# Reading the interface between a minibinder and TyeA

The starting design is a 75-residue, three-helix minibinder that rests against a largely helical surface of its target, TyeA from Yersinia pestis.

Starting design: SEEEDQLFDALVSFLGGNLDDRDFKIIRAFLANLEEAGERGDAARAWKLLRDFAKDLARNGKRKRRRAARSSKSQ

Target: MAYDLSEFMGDIVALVDKRWAGIHDIEHLANAFSLPTPEIKVRFYQDLKRMFRLFPLGVFSDEEQRQNLLQMCQNAIDMAIESEEEELSELD

Computed backbone of the complex, before any changes:
């Protein structure tokens, strides 16, 4: 069954309602999309971070929560970049 | 606004290639209402808008799956 629009935004609502996120919460969102390469994962996490950045503060409980989500997205970006570099080095 | 366009692009990127005209209407209404709530500093409305957005998308997703099942019913 393909991951669909309603499931993604429901997961976003649940994540924001949690008021605190760990890195595994961000990765869980990506796993639902079947993102086969680190490059595609990087783009996914960048778009996710951009979405949270553009949401008005009122969606979040406070600025601290907003920064937590942004930081976890950035951590996921960094990890995906590291995975891409590992794949490229293995080709040598 | 440029920010609204950027948010629209991000949402479309996540939501994939099966968006129909109703999905686009839902997205546009959400973004317009969210911008207004943000300008007013109306946190409770912004949160409700996000929840309603998810519900509206879920309702349309169910409709699309039901229509697809009907199309595949022919023998």

All structures and binding effects here are computed, not measured, and may be mistaken.

From the binder's first helix, Leu7 meets TyeA's Met51, Leu54 and Phe55, while Phe14 nestles among TyeA's Phe8, Phe44, Asp47, Leu48 and Met51. The second helix sets Leu34 against TyeA's Pro56. The third runs from TyeA's Gly58 past its Val13 and Met9 to its Asp4.

Each design modifies the incumbent, the best design so far, and is compared with it. Residues belong to the binder unless marked as TyeA's.

## Histidine in place of Ala58

Ala58, in the third helix, grazes TyeA's Ser6. Does a longer reach help?

Result: Predicted binding is about the same, and the incumbent stays. His58 meets TyeA's Glu7, while Leu15 loses TyeA's Leu5, so gains and losses may cancel.

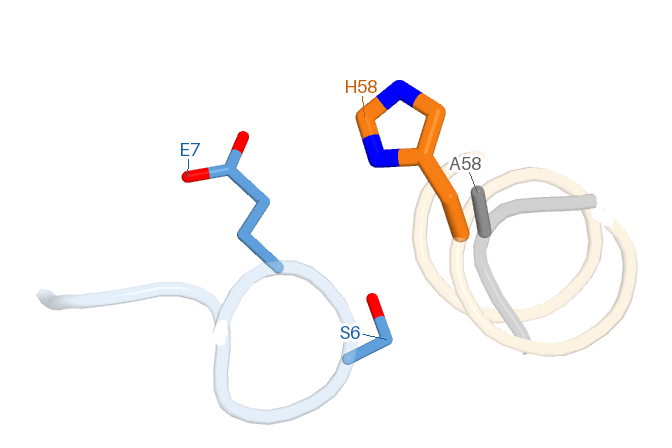
Histidine (orange) in place of Ala58 (gray), with TyeA's Ser6 and Glu7 (blue). Here and below, any dashes link polar atoms that lie close in one sampled model; the discussion ignores those that don't recur across predictions.

## Proline in place of Ala43

Ala43, in the third helix, rests on Gly58 in a TyeA loop. What does a rigid ring do here?

Result: The modelled interaction is essentially unchanged, and alanine stays. Pro43 keeps the same contact, perhaps because proline is tolerated near the start of a helix.

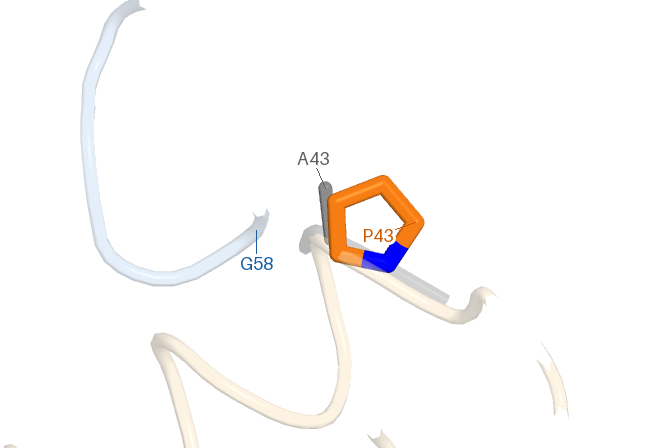
Proline in place of Ala43, with TyeA's Gly58.

## Tyrosine in place of Ala54

Ala54, in the third helix, lies against TyeA's Met9. How does an aromatic side chain fare?

Result: Predicted binding is far weaker. The calculation cannot place the binder reliably, so there are no new contacts to interpret. Tyrosine probably needs more room than this spot offers.

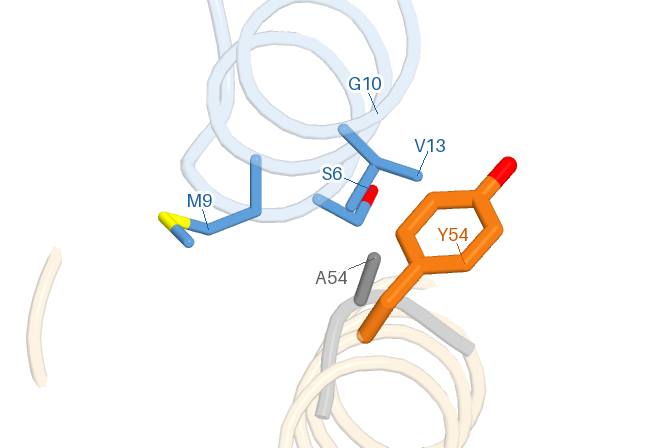
Tyrosine in place of Ala54, with TyeA's Ser6, Met9, Gly10 and Val13.

## Arginine in place of Trp47

Trp47, in the third helix, covers TyeA's Val13, Val16 and Asp17. Is a positive charge worth more than the ring?

Result: Predicted affinity decreases. Arg47 forms a salt bridge with TyeA's Asp17 and hydrogen bonds to the backbone of TyeA's Val16 and Val59. In this design, these apparently do not repay the loss of tryptophan's broad nonpolar surface.

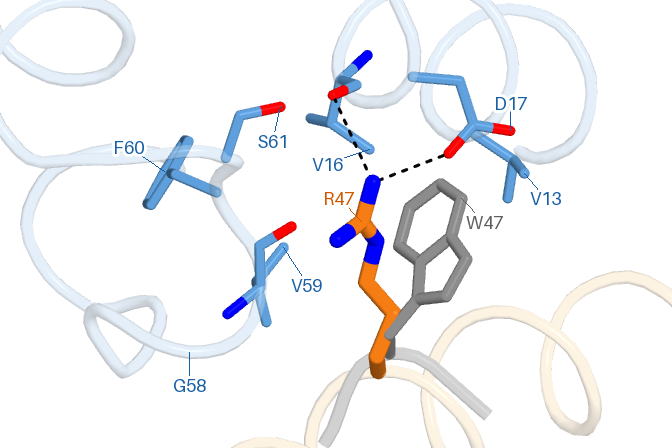
Arginine in place of Trp47, with TyeA's Val13, Val16, Asp17 and Val59.

## Lysine in place of Ala43

Ala43 offers TyeA's Gly58 a small methyl group. What happens with a long, charged chain?

Result: The mutation is disfavored by the calculation. The binder shifts, Lys43 only skims the target, and Leu7 and Phe14 both lose TyeA's Met51. Since proline is tolerated, this position may need something compact.

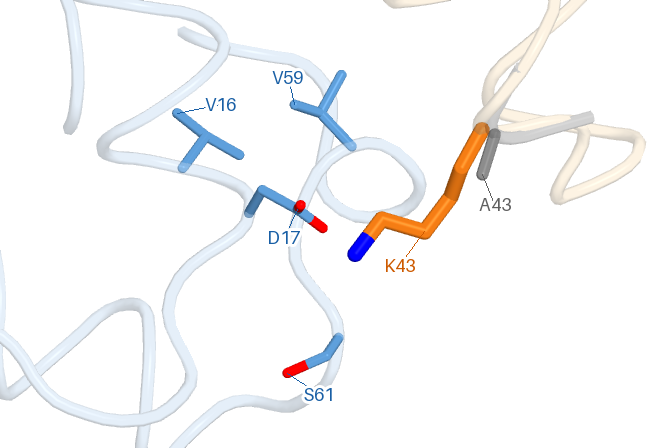
Lysine in place of Ala43, with the old binder overlaid on the new pose and TyeA's Val16, Asp17, Val59 and Ser61.

## Threonine in place of Glu3

Glu3, early in the first helix, brushes TyeA's Leu54. Does a shorter, uncharged residue matter here?

Result: Predicted binding is stronger, and this design becomes the incumbent. Thr3 makes the same faint contact, so the contacts do not explain the gain.

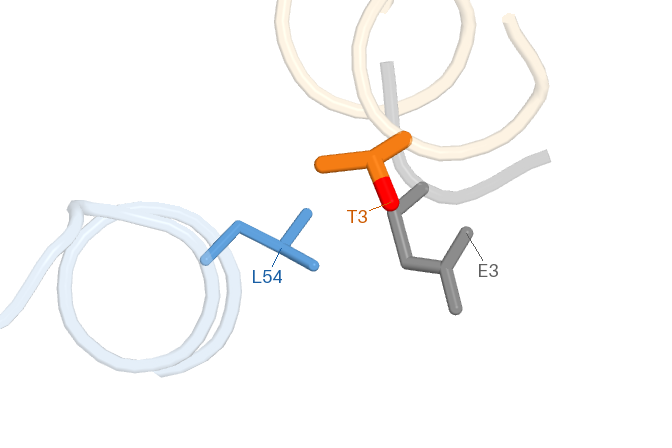
Threonine in place of Glu3, with TyeA's Leu54.

## Tyrosine in place of Gln6

Gln6, a turn further along, lightly touches TyeA's Arg50 and Leu54. What does a ring bring?

Result: The modelled interaction gets weaker. Tyr6 and Thr3 settle against TyeA's Leu54, but Leu7 loses it, suggesting that the ring displaces a more useful contact.

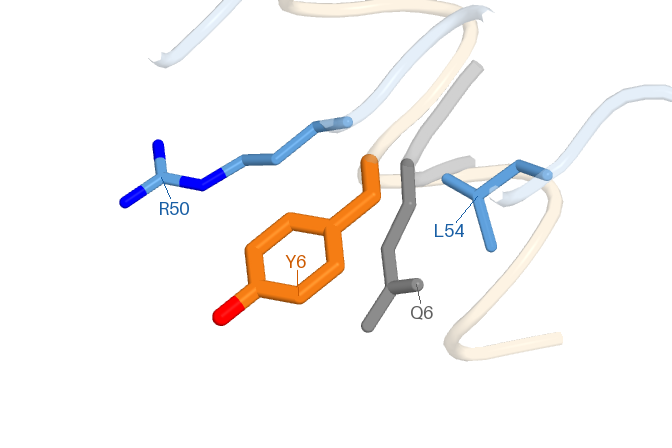
Tyrosine in place of Gln6, with TyeA's Arg50 and Leu54.

## Tyrosine in place of Glu4, leucine in place of Ala10, arginine in place of Trp47

In the first helix, Glu4 has no lasting target contact and Ala10 just reaches TyeA's Asp47. Trp47 still covers TyeA's Val13, Val16 and Asp17. How do the three mutations fare together?

Result: Predicted affinity increases, and all three join Thr3 in the incumbent. Tyr4 grazes TyeA's Pro56, and Leu10 lies against TyeA's Asp47, Arg50 and Met51. Arg47 hydrogen bonds to the backbone of TyeA's Val59, and both Arg47 and Arg51 form salt bridges with TyeA's Asp17.

Leucine may fill a gap, but no single mutation can take the credit. Arginine alone is disfavored, so here it may be helping or merely carried along.

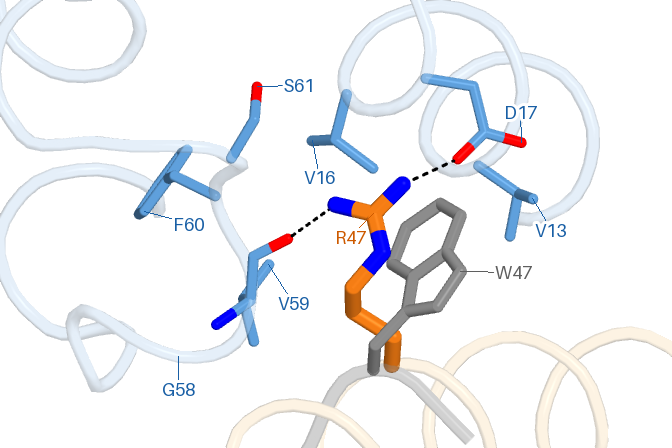
Arginine in place of Trp47, with TyeA's Val13, Val16, Asp17 and Val59.

## Arginine in place of Ser13

Ser13, in the first helix, now only brushes TyeA's Asp47. Does an opposite charge pay?

Result: Predicted affinity hardly moves, and serine stays. Arg13 forms a salt bridge with that aspartate but sits near TyeA's Arg50, and Arg47 loses its own bridge. Repulsion and that loss may offset the attraction.

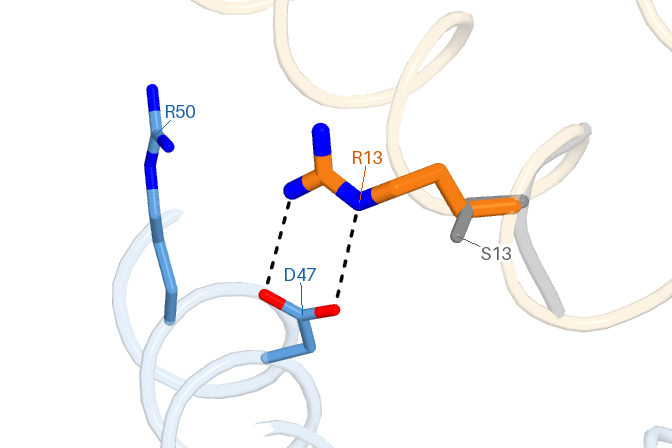
Arginine in place of Ser13, with TyeA's Asp47 and Arg50.

## Lysine in place of Ala43, lysine in place of Arg51, glutamate in place of Asp56

Along the third helix, Ala43 meets TyeA's Gly58, Arg51 pairs with TyeA's Asp17, and Asp56 has no regular target partner. What follows from changing all three?

Result: Predicted binding is probably weaker. Lys43 hydrogen bonds to the backbone of TyeA's Ser61, while Lys51 rests on TyeA's Val13 without the salt bridge. Either the longer residue at 43 or the lost charge pair could contribute.

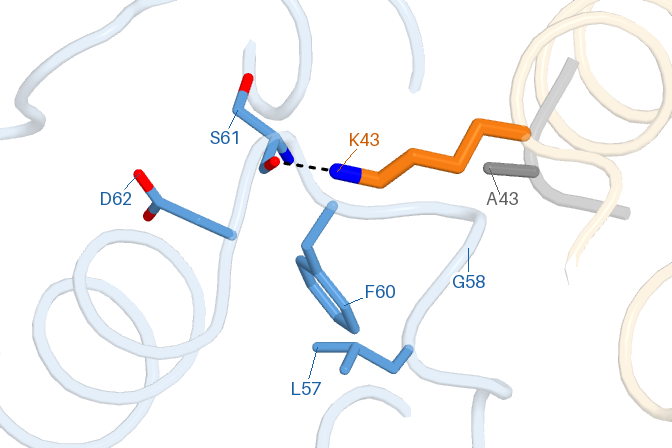
Lysine in place of Ala43, with TyeA's Gly58, Phe60 and Ser61.

## Leucine in place of Tyr4

Tyr4 makes only glancing contact with TyeA's Pro56. How does leucine compare?

Result: The mutation is computed to be unfavorable. Leu4 finds no consistent target contact, and Arg51 loses its bridge to TyeA's Asp17. Tyrosine may help seat the binder, though its light contact hardly explains the difference.

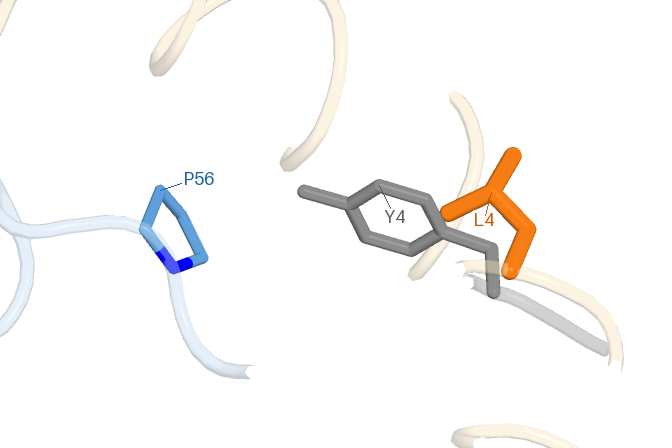
Leucine in place of Tyr4, with TyeA's Pro56.

## Phenylalanine in place of Leu15

Leu15, in the first helix, leans on TyeA's Leu5. What does a larger hydrophobic residue do?

Result: Predicted affinity decreases. Phe15 reaches TyeA's Asp4, Leu5, Phe8 and Phe33, but neighboring Phe14 loses TyeA's Phe33, Leu48 and Met51. The new ring seems to gain its contacts at the expense of a better placed one.

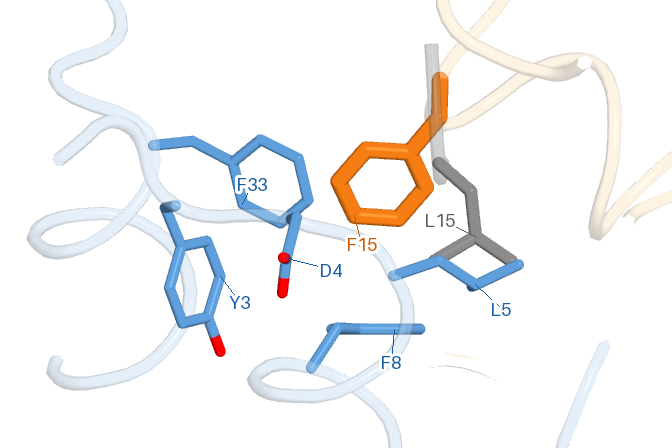
Phenylalanine in place of Leu15, with TyeA's Asp4, Leu5, Phe8 and Phe33.

## Phenylalanine in place of Leu7

Leu7 sits among TyeA's Met51, Leu54 and Phe55. Does this nonpolar patch prefer a branch or a ring?

Result: The modelled interaction gets weaker with the ring. Phe7 keeps the same partners, but Thr3 loses TyeA's Leu54 and Ala46 loses TyeA's Gly58. Extra bulk may disturb the fit elsewhere.

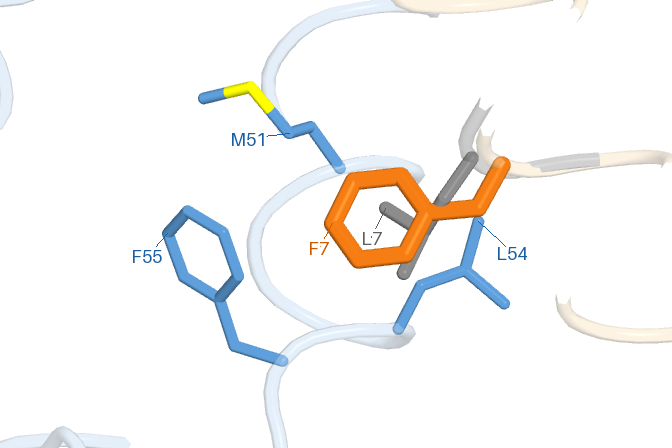
Phenylalanine in place of Leu7, with TyeA's Met51, Leu54 and Phe55.

## Alanine in place of Gly38

Gly38, in the second helix, scarcely reaches TyeA's Pro56. Does one methyl group matter?

Result: Predicted binding is slightly stronger, and Ala38 enters the incumbent. It rests against the proline ring, although Leu15 and Leu57 lose TyeA's Leu5. The methyl may fill a small gap, and alanine generally steadies a helix better than glycine.

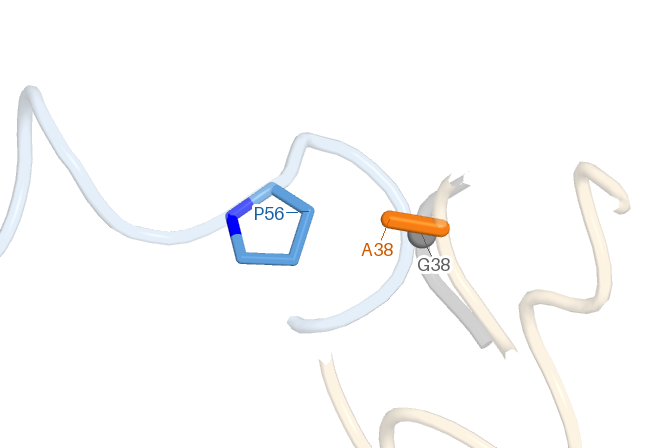
Alanine in place of Gly38, with TyeA's Pro56.

## Arginine in place of Ser13, with Ala38 present

Ser13 still skims TyeA's Asp47. Does arginine behave differently in this incumbent?

Result: The calculation shows no clear preference, so serine remains. Arg13 again pairs with the aspartate close to TyeA's Arg50. With nothing lost elsewhere this time, a local balance of attraction and repulsion looks more plausible.

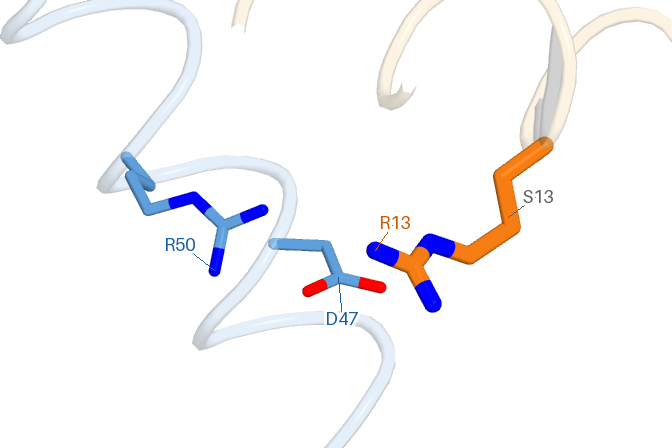
Arginine in place of Ser13, with TyeA's Asp47 and Arg50.

## Leucine in place of Tyr4, methionine in place of Leu15, leucine in place of Phe53

Tyr4 grazes TyeA's Pro56, Leu15 now meets TyeA's Phe8, and Phe53, in the third helix, covers TyeA's Met9. How does a different hydrophobic set fare?

Result: Predicted affinity decreases sharply. Leu4 loses touch with the target, Met15 meets TyeA's Asp4 and Leu5, and Leu53 keeps TyeA's Met9. Meanwhile Leu7, Phe14 and Leu57 lose TyeA's Met51, Leu48 and Met9, respectively, suggesting a looser core interface. Leu4 is already disfavored alone, but each mutation's share here is unknown.

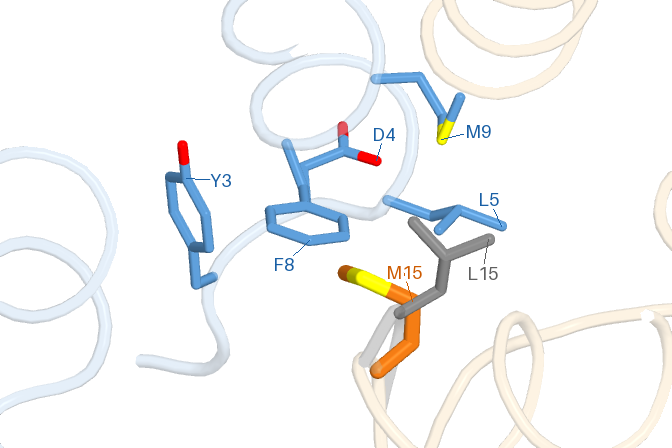
Methionine in place of Leu15, with TyeA's Asp4, Leu5, Phe8 and Met9.

## Lysine in place of Glu2, isoleucine in place of Leu11, leucine in place of Val12

Glu2, in the opening loop, and Val12, in the first helix, make no sustained target contact. Leu11 brushes TyeA's Met9 and Met51. What does this combination do?

Result: Predicted binding stays about level, and the incumbent holds. Ile11 grazes TyeA's Met51 and the other two remain unengaged. Although Leu15 and Leu19 pick up TyeA's Leu5, the mutated positions seem peripheral.

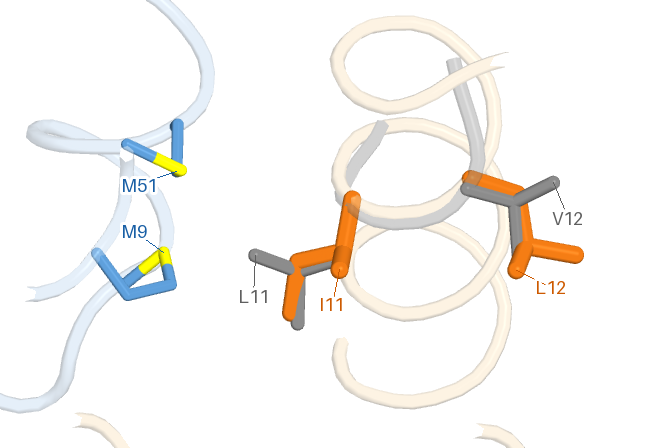
Isoleucine in place of Leu11 and leucine in place of Val12, with TyeA's Met9 and Met51.

## Alanine in place of Gly61

Gly61, in the third helix, lightly touches TyeA's Ser6. What is a methyl group worth here?

Result: The modelled interaction is much the same, and glycine stays. Ala61 meets TyeA's Asp4, a charged residue that probably offers a methyl little reward.

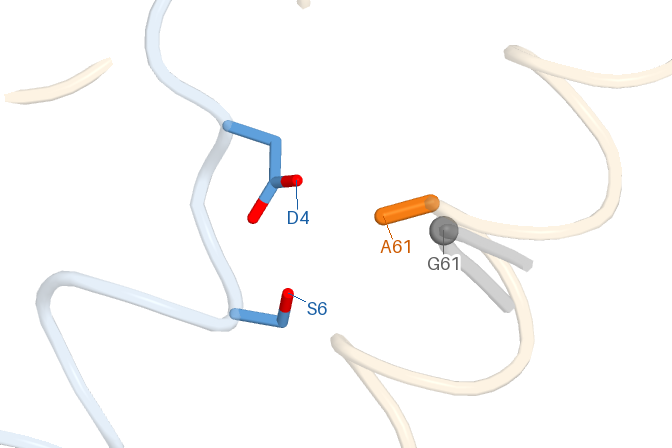
Alanine in place of Gly61, with TyeA's Asp4 and Ser6.

## The overall best design

The best design carries threonine in place of Glu3, tyrosine in place of Glu4, leucine in place of Ala10, alanine in place of Gly38 and arginine in place of Trp47. Its predicted binding is far stronger than the starting design's, and its interface is modelled with confidence.

Sequence: SETYDQLFDLLVSFLGGNLDDRDFKIIRAFLANLEEAAERGDAARARKLLRDFAKDLARNGKRKRRRAARSSKSQ

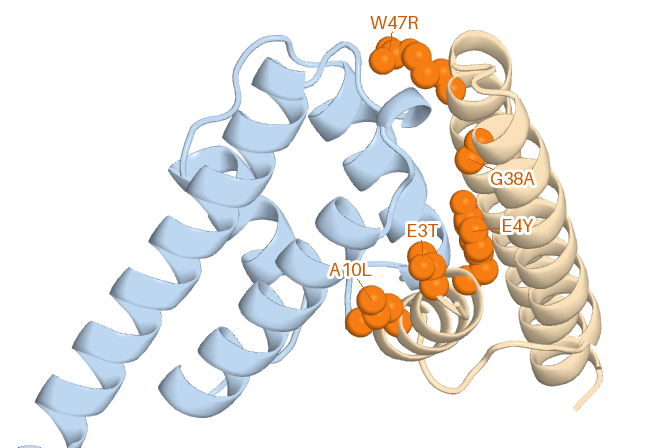
The whole complex, with TyeA pale blue, the binder pale orange and side chains that differ from the start as orange spheres.

## What does TyeA want from a binder?

The predictions favor a hydrophobic first helix, with Leu7, Leu10 and Phe14 gathered around TyeA's Met51. At its start, they prefer threonine to glutamate at position 3 and tyrosine to leucine at position 4. On the third helix, the favored design keeps nonpolar Leu50 on TyeA's Val13, and Phe53 and Leu57 on TyeA's Met9.

Where the chains come close, the predictions favor compact residues: Ala38 at TyeA's Pro56, Ala43 at its Gly58 and Ala54 at its Met9. Arginines meet the acidic spots, with Arg47 and Arg51 at TyeA's Asp17 and Arg65 at its Asp4, although Arg47 is favored only as part of a combination.

The calculations argue against tyrosine at 6 or 54, phenylalanine at 7 or 15, and lysine at 43, and they find no gain in a salt bridge beside TyeA's Arg50. Extra contacts seem a poor trade when they pull Leu7 or Phe14 away from TyeA's Leu48, Met51 and Leu54.